Engineer: What is the starting design, and how does it sit on its target?

The target is a bacterial nucleotidyltransferase domain protein: MTSQPRIPIDHAALAALCRRWHIAELSLFGSVLRDDFGPDSDVDVLIRFEPGRTPGWEIVDLGDELSALFGGRRVDIVNPRYLDKRLRERVLGSAVVQYEGSHAA

The starting binder is an 87-residue minibinder: QSDEEILRIRKLALREIMALARELRELERKNPNDKEARRKLRRRYQDILARFKKIFKKYSGDDDPFRAVIKQFAGYGKLVREIRKAQ

Structure prediction before any mutation:
Amino acid sequence: MTSQPRIPIDHAALAALCRRWHIAELSLFGSVLRDDFGPDSDVDVLIRFEPGRTPGWEIVDLGDELSALFGGRRVDIVNPRYLDKRLRERVLGSAVVQYEGSHAA
Amino acid sequence: QSDEEILRIRKLALREIMALARELRELERKNPNDKEARRKLRRRYQDILARFKKIFKKYSGDDDPFRAVIKQFAGYGKLVREIRKAQ
């Protein structure tokens, strides 16, 4: 059974954010999907960017925008392209997609 | 179990690098010619690399998890170049 996020998500606002940041797919993983998620828990976000659109240091601004969307919680961004295959498969196997662009590659 | 520990340690490294990136953006916005501030950021970055490289030593090679994390930051090379421009 796929777990549901333990936070409310405004999917319209999330989609607008993802389009502005050229995100191809955004998923949640980690404790936000589990019963041990608490008031001080962060939100682990898996992001795949459109080709050639991976941000540099401005990714700090993306993190701030996601934090604001997720009730001010700390957000940790992971790009699966930079995980080794074993870790990537484990993370992808537990992740729940929240946004997918219409031109996903 | 070791995968969970590696993911946790990678997340801690990312948090330290994100804090450094935030300081770089503030420096560039407010005081771009402050050579001492740049030297401090460079030393902090070197310290982060040294600590986490030692932890991830068994991952050496092309898939070094710490190296993979820093590849997400196109600004790393710019930070080093800005620090070195100090005359």

Analyst: Its first helix runs from the target's R86, L87 and R90, past acidic D42, D44 and D76, to W57, I59 and V60. Its third helix meets the target's W57, I59, N79 and Y82. All structures and binding effects here are computed, and none is measured.

Engineer: What does K11E+A21F+Y59S+Y76F do? Binder K11 rests against target D76 and forms a salt bridge with D44. A21 grazes target W57 and V60, while Y59 and Y76 make no steady contact.

Analyst: The variant is predicted to be damaging, with no reliable binding pose. Glutamate facing aspartates may be repelled, though the other mutations could contribute.

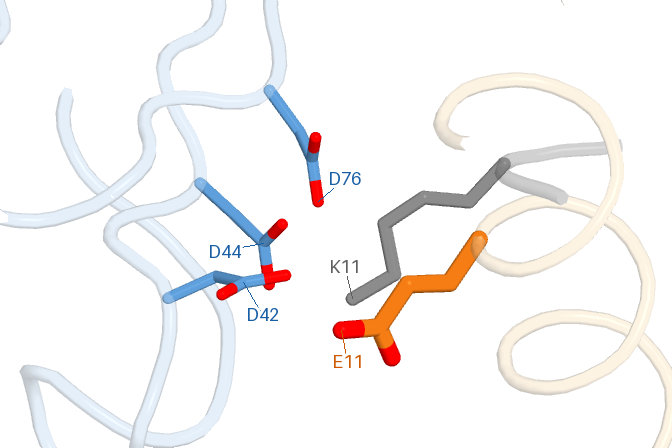
K11E near target D42, D44 and D76, with the old side chain gray, the new one orange and target residues blue. These views use one predicted model apiece and draw its polar contacts as dashes; the discussion ignores those that don't recur across predictions.

Engineer: And I6L+G75F+L79A+E82Q? Binder I6 brushes target R86 and L87, G75 brushes target G56 and W57, and L79 and E82 have no lasting partner.

Analyst: This set is predicted to be advantageous and becomes the current lead. L6 packs against target R86 and L87, F75 against T54 and Y82, and A79 against G56. Binder Y76 replaces F73 on target I59. Fuller packing probably helps, but no single mutation can take the credit.

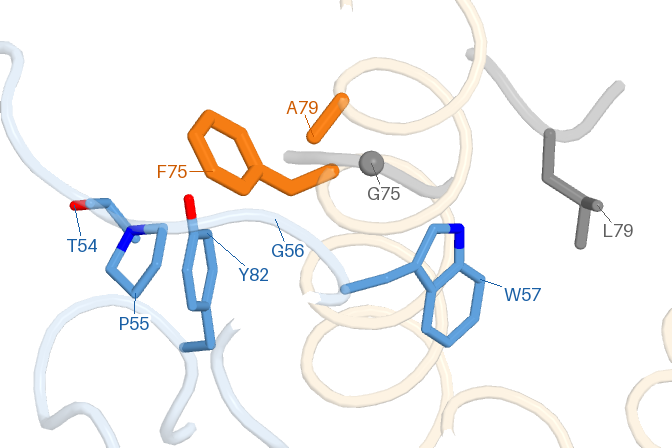
G75F and L79A by target T54, P55, G56, W57 and Y82, with the old binder laid onto the new pose.

Engineer: What about R22T? Binder R22 lies on target V60 and pairs with D64.

Analyst: It is predicted to be damaging. Threonine hardly reaches V60 and loses the salt bridge, suggesting that length and positive charge matter here.

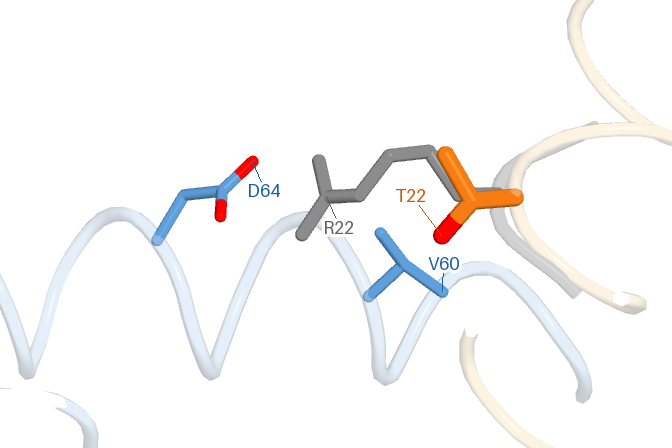
R22T near target V60 and D64.

Engineer: Binder D3 contacts target R86, L87 and R90, with a salt bridge to R86. How does D3E fare?

Analyst: It is predicted to be tolerated, with no real change, so the current lead stays. Glutamate only skims those residues, so that salt bridge may be dispensable.

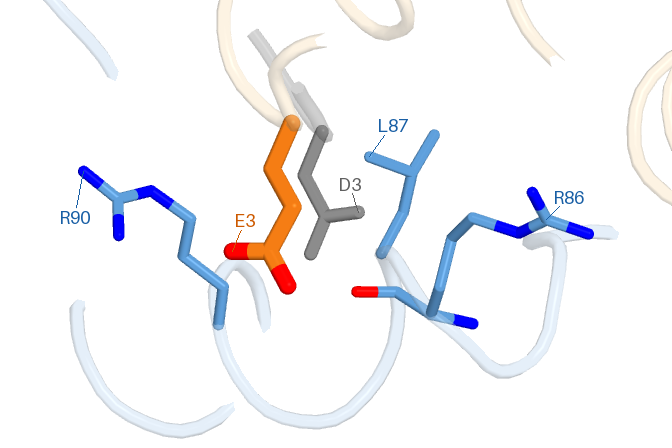
D3E near target R86, L87 and R90.

Engineer: What happens with L6K+L7V? Binder L6 sits on target R86 and L87, and L7 on target L87 and V91.

Analyst: The pair is predicted to be damaging. K6 puts positive charge near target R86, and V7 keeps L87 but loses V91. Binder R10 also loses a hydrogen bond to the backbone of target Y82. Repulsion and thinner packing are both plausible causes.

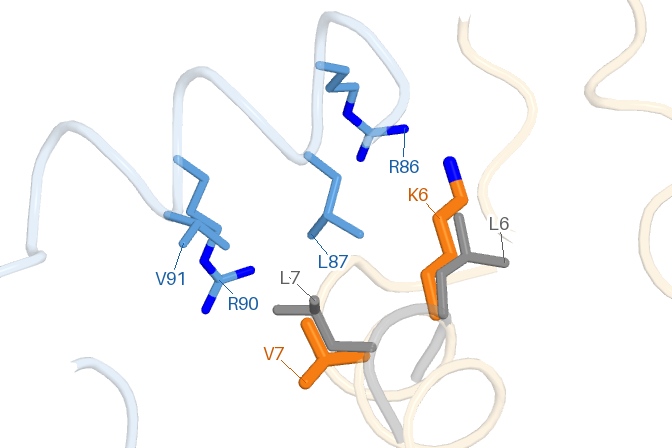
L7V and L6K near target R86, L87, R90 and V91.

Engineer: And Q72I, where the binder's glutamine leans on target Y82?

Analyst: That is predicted to be severely damaging, leaving no dependable pose. Isoleucine branches close to the backbone and may fit this spot poorly.

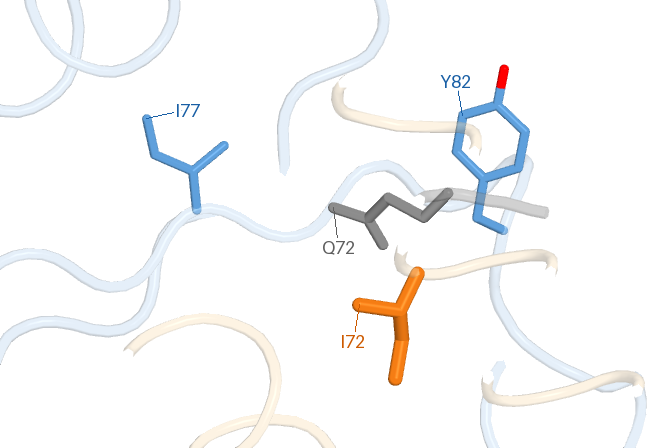
Q72I near target I77 and Y82, with the variant laid onto the earlier design's pose.

Engineer: Binder R15 bridges to target D42 and D76, but also lies against positively charged R74. What does R15A do?

Analyst: Alanine is predicted to be damaging. It makes no steady contact, although binder D63 gains contacts with target D84 and K85. The salt bridges seem to outweigh any repulsion from R74.

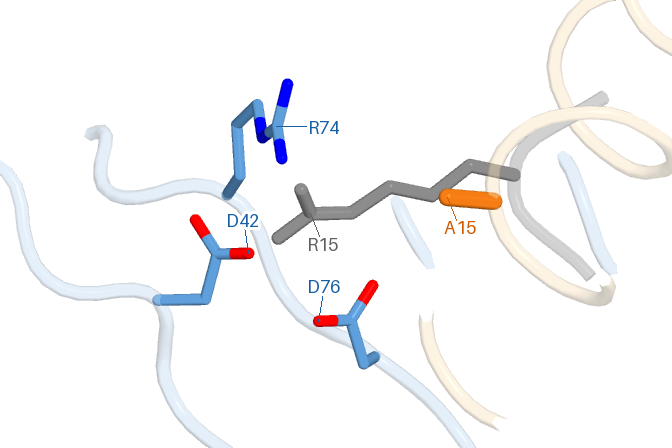
R15A near target D42, R74 and D76.

Engineer: How about L6M+K11N+F75H+I83T? In the current lead, L6 covers target R86 and L87, K11 pairs with D42 and D44, and F75 meets T54 and Y82. Binder I83 has no stable contact.

Analyst: Together they are predicted to be damaging. H75 keeps its packing and adds a hydrogen bond to target Y82, but M6 only grazes R86 and N11 forms no salt bridges. Those losses may outweigh the gain.

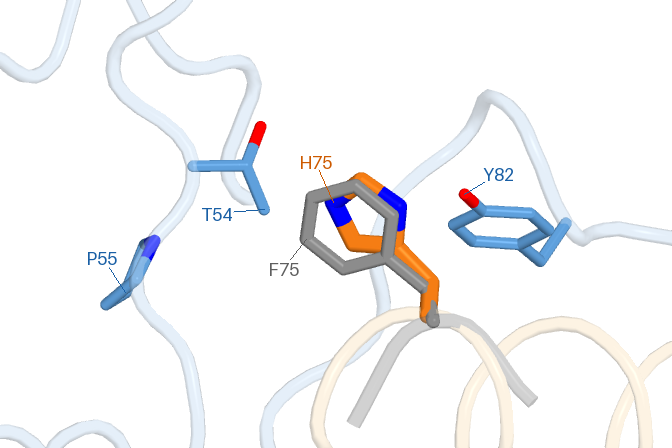
F75H near target T54, P55 and Y82.

Engineer: And D3L+L7F+P65K+F75L? Binder D3 pairs with target R86, L7 touches L87 and V91, P65 skims D84, and F75 touches T54 and Y82.

Analyst: This combination is also predicted to be damaging. K65 gains a salt bridge with target D84, and F7 trades V91 for F29. L3 cannot pair with R86, and L75 loses T54. The contacts don't single out a cause.

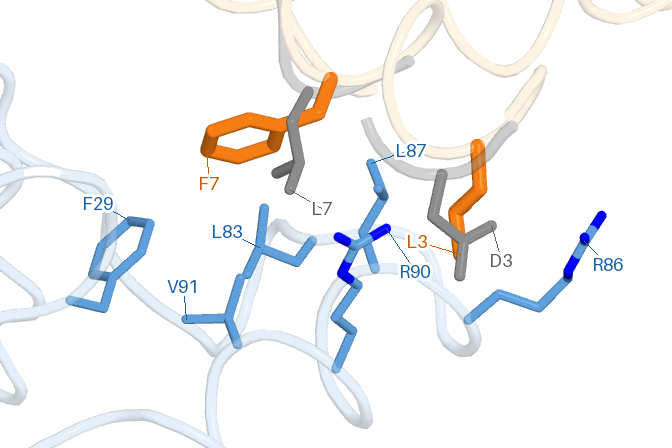
D3L and L7F near target F29, L83, R86, L87, R90 and V91.

Engineer: What does Q72R do to the binder's contact with target Y82?

Analyst: Arginine is predicted to be highly damaging, and no convincing pose remains. Its bulky, charged tip may be hard to accommodate there.

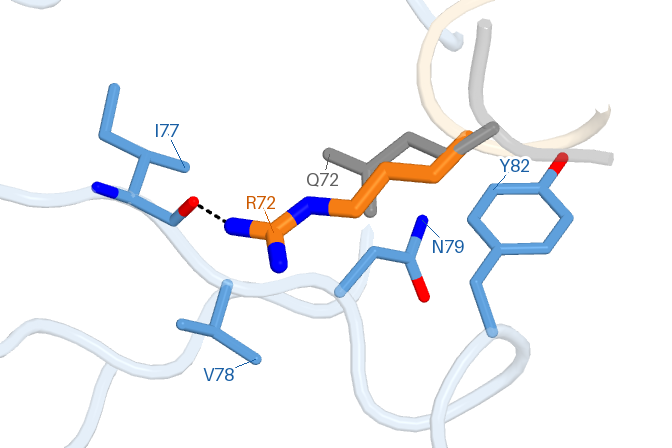
Q72R near target I77, V78, N79 and Y82.

Engineer: Binder A68 rests on target D84, and binder Y76 on target I59. What of A68V+Y76F?

Analyst: They are predicted to be damaging. V68 packs against target Y82 and L83, F76 loses I59, and binder F75 slips off T54. Either mutation might unsettle the third helix's fit.

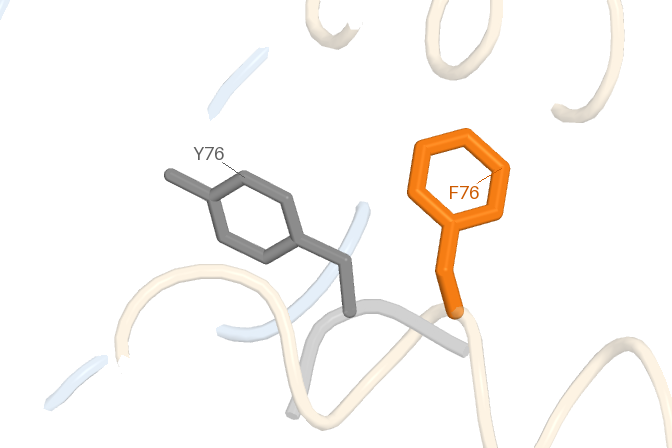
Y76F, with the old binder laid onto the new pose and no target residue close enough to draw.

Engineer: And R15Q+R22T+V69R+V80Y? Binder R15 pairs with target D42 and D76, and R22 with D64. Binder V69 and V80 have no steady contacts.

Analyst: The variant is predicted to be very damaging, with no trustworthy pose. Replacing either arginine alone already hurts, so losing both is a likely factor.

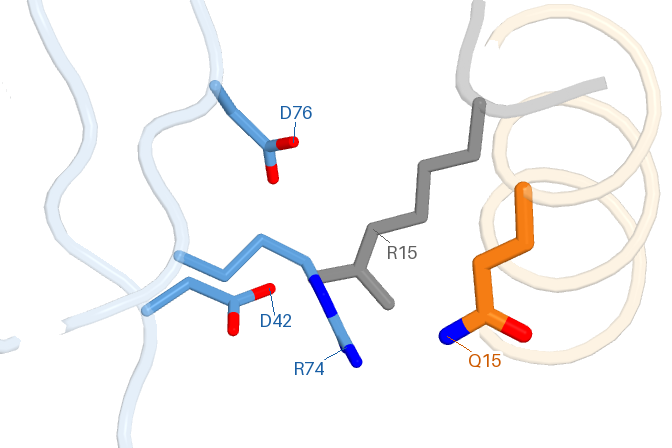
R15Q near target D42, R74 and D76.

Engineer: What about L7R+Q72R? Binder L7 contacts target L87 and V91, and Q72 contacts target Y82.

Analyst: The pair is predicted to be severely damaging, again without a credible pose. Q72R does that by itself, so this says little about L7R.

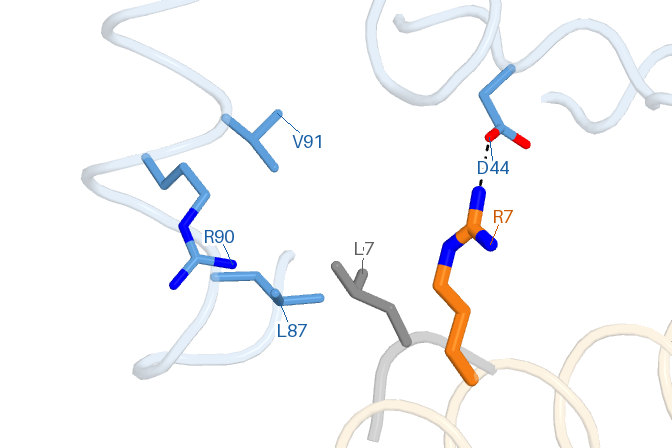
L7R near target D44, L87, R90 and V91.

Engineer: How does R10Y+A21V fare? Binder R10 hydrogen-bonds to the backbone of target Y82 and lies on L83, while A21 brushes target W57 and V60.

Analyst: It is predicted to be advantageous, and the current lead takes both mutations. Y10 keeps arginine's contacts and adds target L87, while V21 settles on V60. Binder Q72 gains a hydrogen bond to the backbone of target N79. Better coverage of hydrophobic surface probably helps, though the separate contributions are unknown.

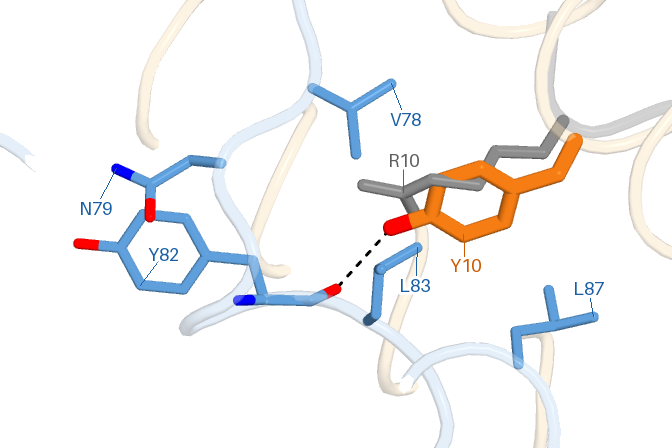
R10Y near target V78, N79, Y82, L83 and L87.

Engineer: And D3N+L14Y+P65D+K71R? Binder D3 now only skims target R86, L87 and R90, and L14 skims I77 and V78. P65 rests on target D84, and K71 on Y82.

Analyst: These are predicted to be strongly damaging. N3 meets target L87 and Y14 hydrogen-bonds to the I77 backbone, but D65 faces the like charge of D84 and R71 leaves Y82. Binder Y10 and Q72 lose their hydrogen bonds. Repulsion and a disturbed fit may both contribute.

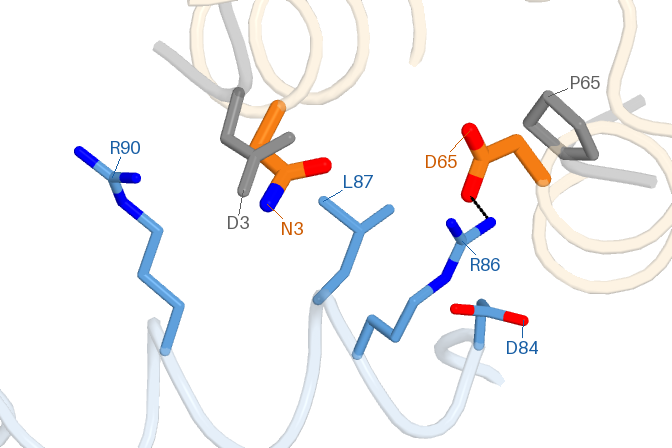
P65D and D3N near target D84, R86, L87 and R90.

Engineer: Binder Q72 touches target N79 and Y82 and hydrogen-bonds to the N79 backbone. What does Q72M do?

Analyst: Methionine is predicted to be advantageous and joins the current lead. It keeps Y82 but gives up N79. Binder Q1 and D3 gain contacts with target R86, while L7 loses L87. The contacts don't clearly explain the gain, but methionine, like glutamine, is flexible, uncharged and unbranched near the backbone, which may suit this spot.

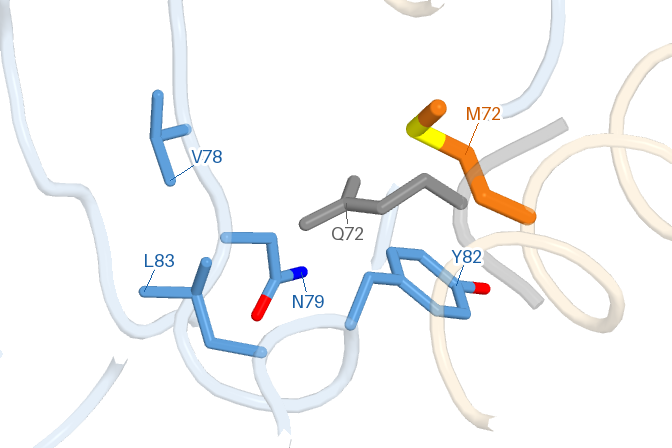
Q72M near target V78, N79, Y82 and L83.

Engineer: What about D3E+L7W+V21L+F66E? Binder D3 pairs with target R86, L7 touches V91, V21 touches W57 and V60, and F66 has a backbone hydrogen bond with D84.

Analyst: The set is predicted to be heavily damaging. The pose shifts, with W7 against target F29, V78 and L83. E3 and L21 make only glancing contact, and E66 loses D84. D3E alone is tolerated in an earlier design, so the added bulk or the charge at 66 is more suspect.

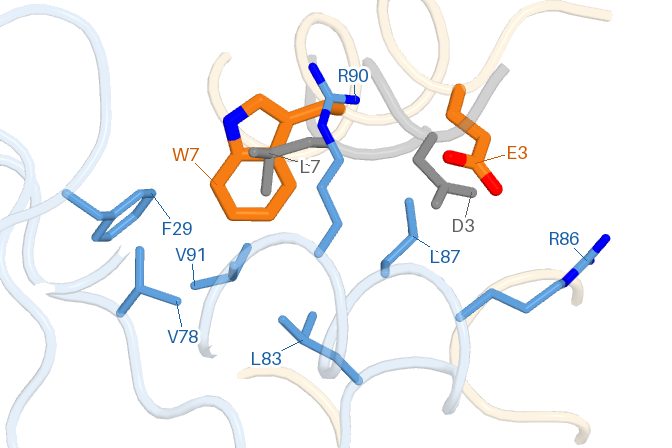
L7W and D3E near target F29, V78, L83, R86, L87, R90 and V91.

Engineer: Which design is best overall?

Analyst: The one carrying I6L+R10Y+A21V+Q72M+G75F+L79A+E82Q is predicted to be far better than the start, with a confidently modelled interface: QSDEELLRIYKLALREIMALVRELRELERKNPNDKEARRKLRRRYQDILARFKKIFKKYSGDDDPFRAVIKMFAFYGKAVRQIRKAQ

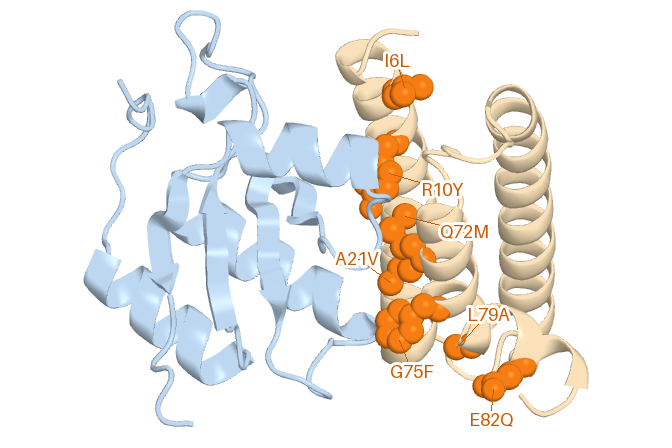
The final complex, with the target pale blue, the binder pale orange and side chains that differ from the start as orange spheres.

Engineer: So what does this target want from a binder?

Analyst: The predictions favor positive side chains at binder positions 11, 15, 22 and 25, facing target D42, D44, D76, D61 and D64, with the clearest evidence for R15 and R22. They favor leucines at 6 and 7 near target R86 and V91, and tyrosine at 10 over L83 and L87. Binder V21, F75, Y76 and small A79 cover the target from T54 to V60. Most of these packing preferences come from combined mutations, so they are less certain.

Beside target Y82, binder position 72 does best with methionine and very poorly with isoleucine or arginine. The predictions also argue against shortening the binder's salt-bridging arginines and, more tentatively, against resizing L7 or placing like charges beside target D44, D84 or R86.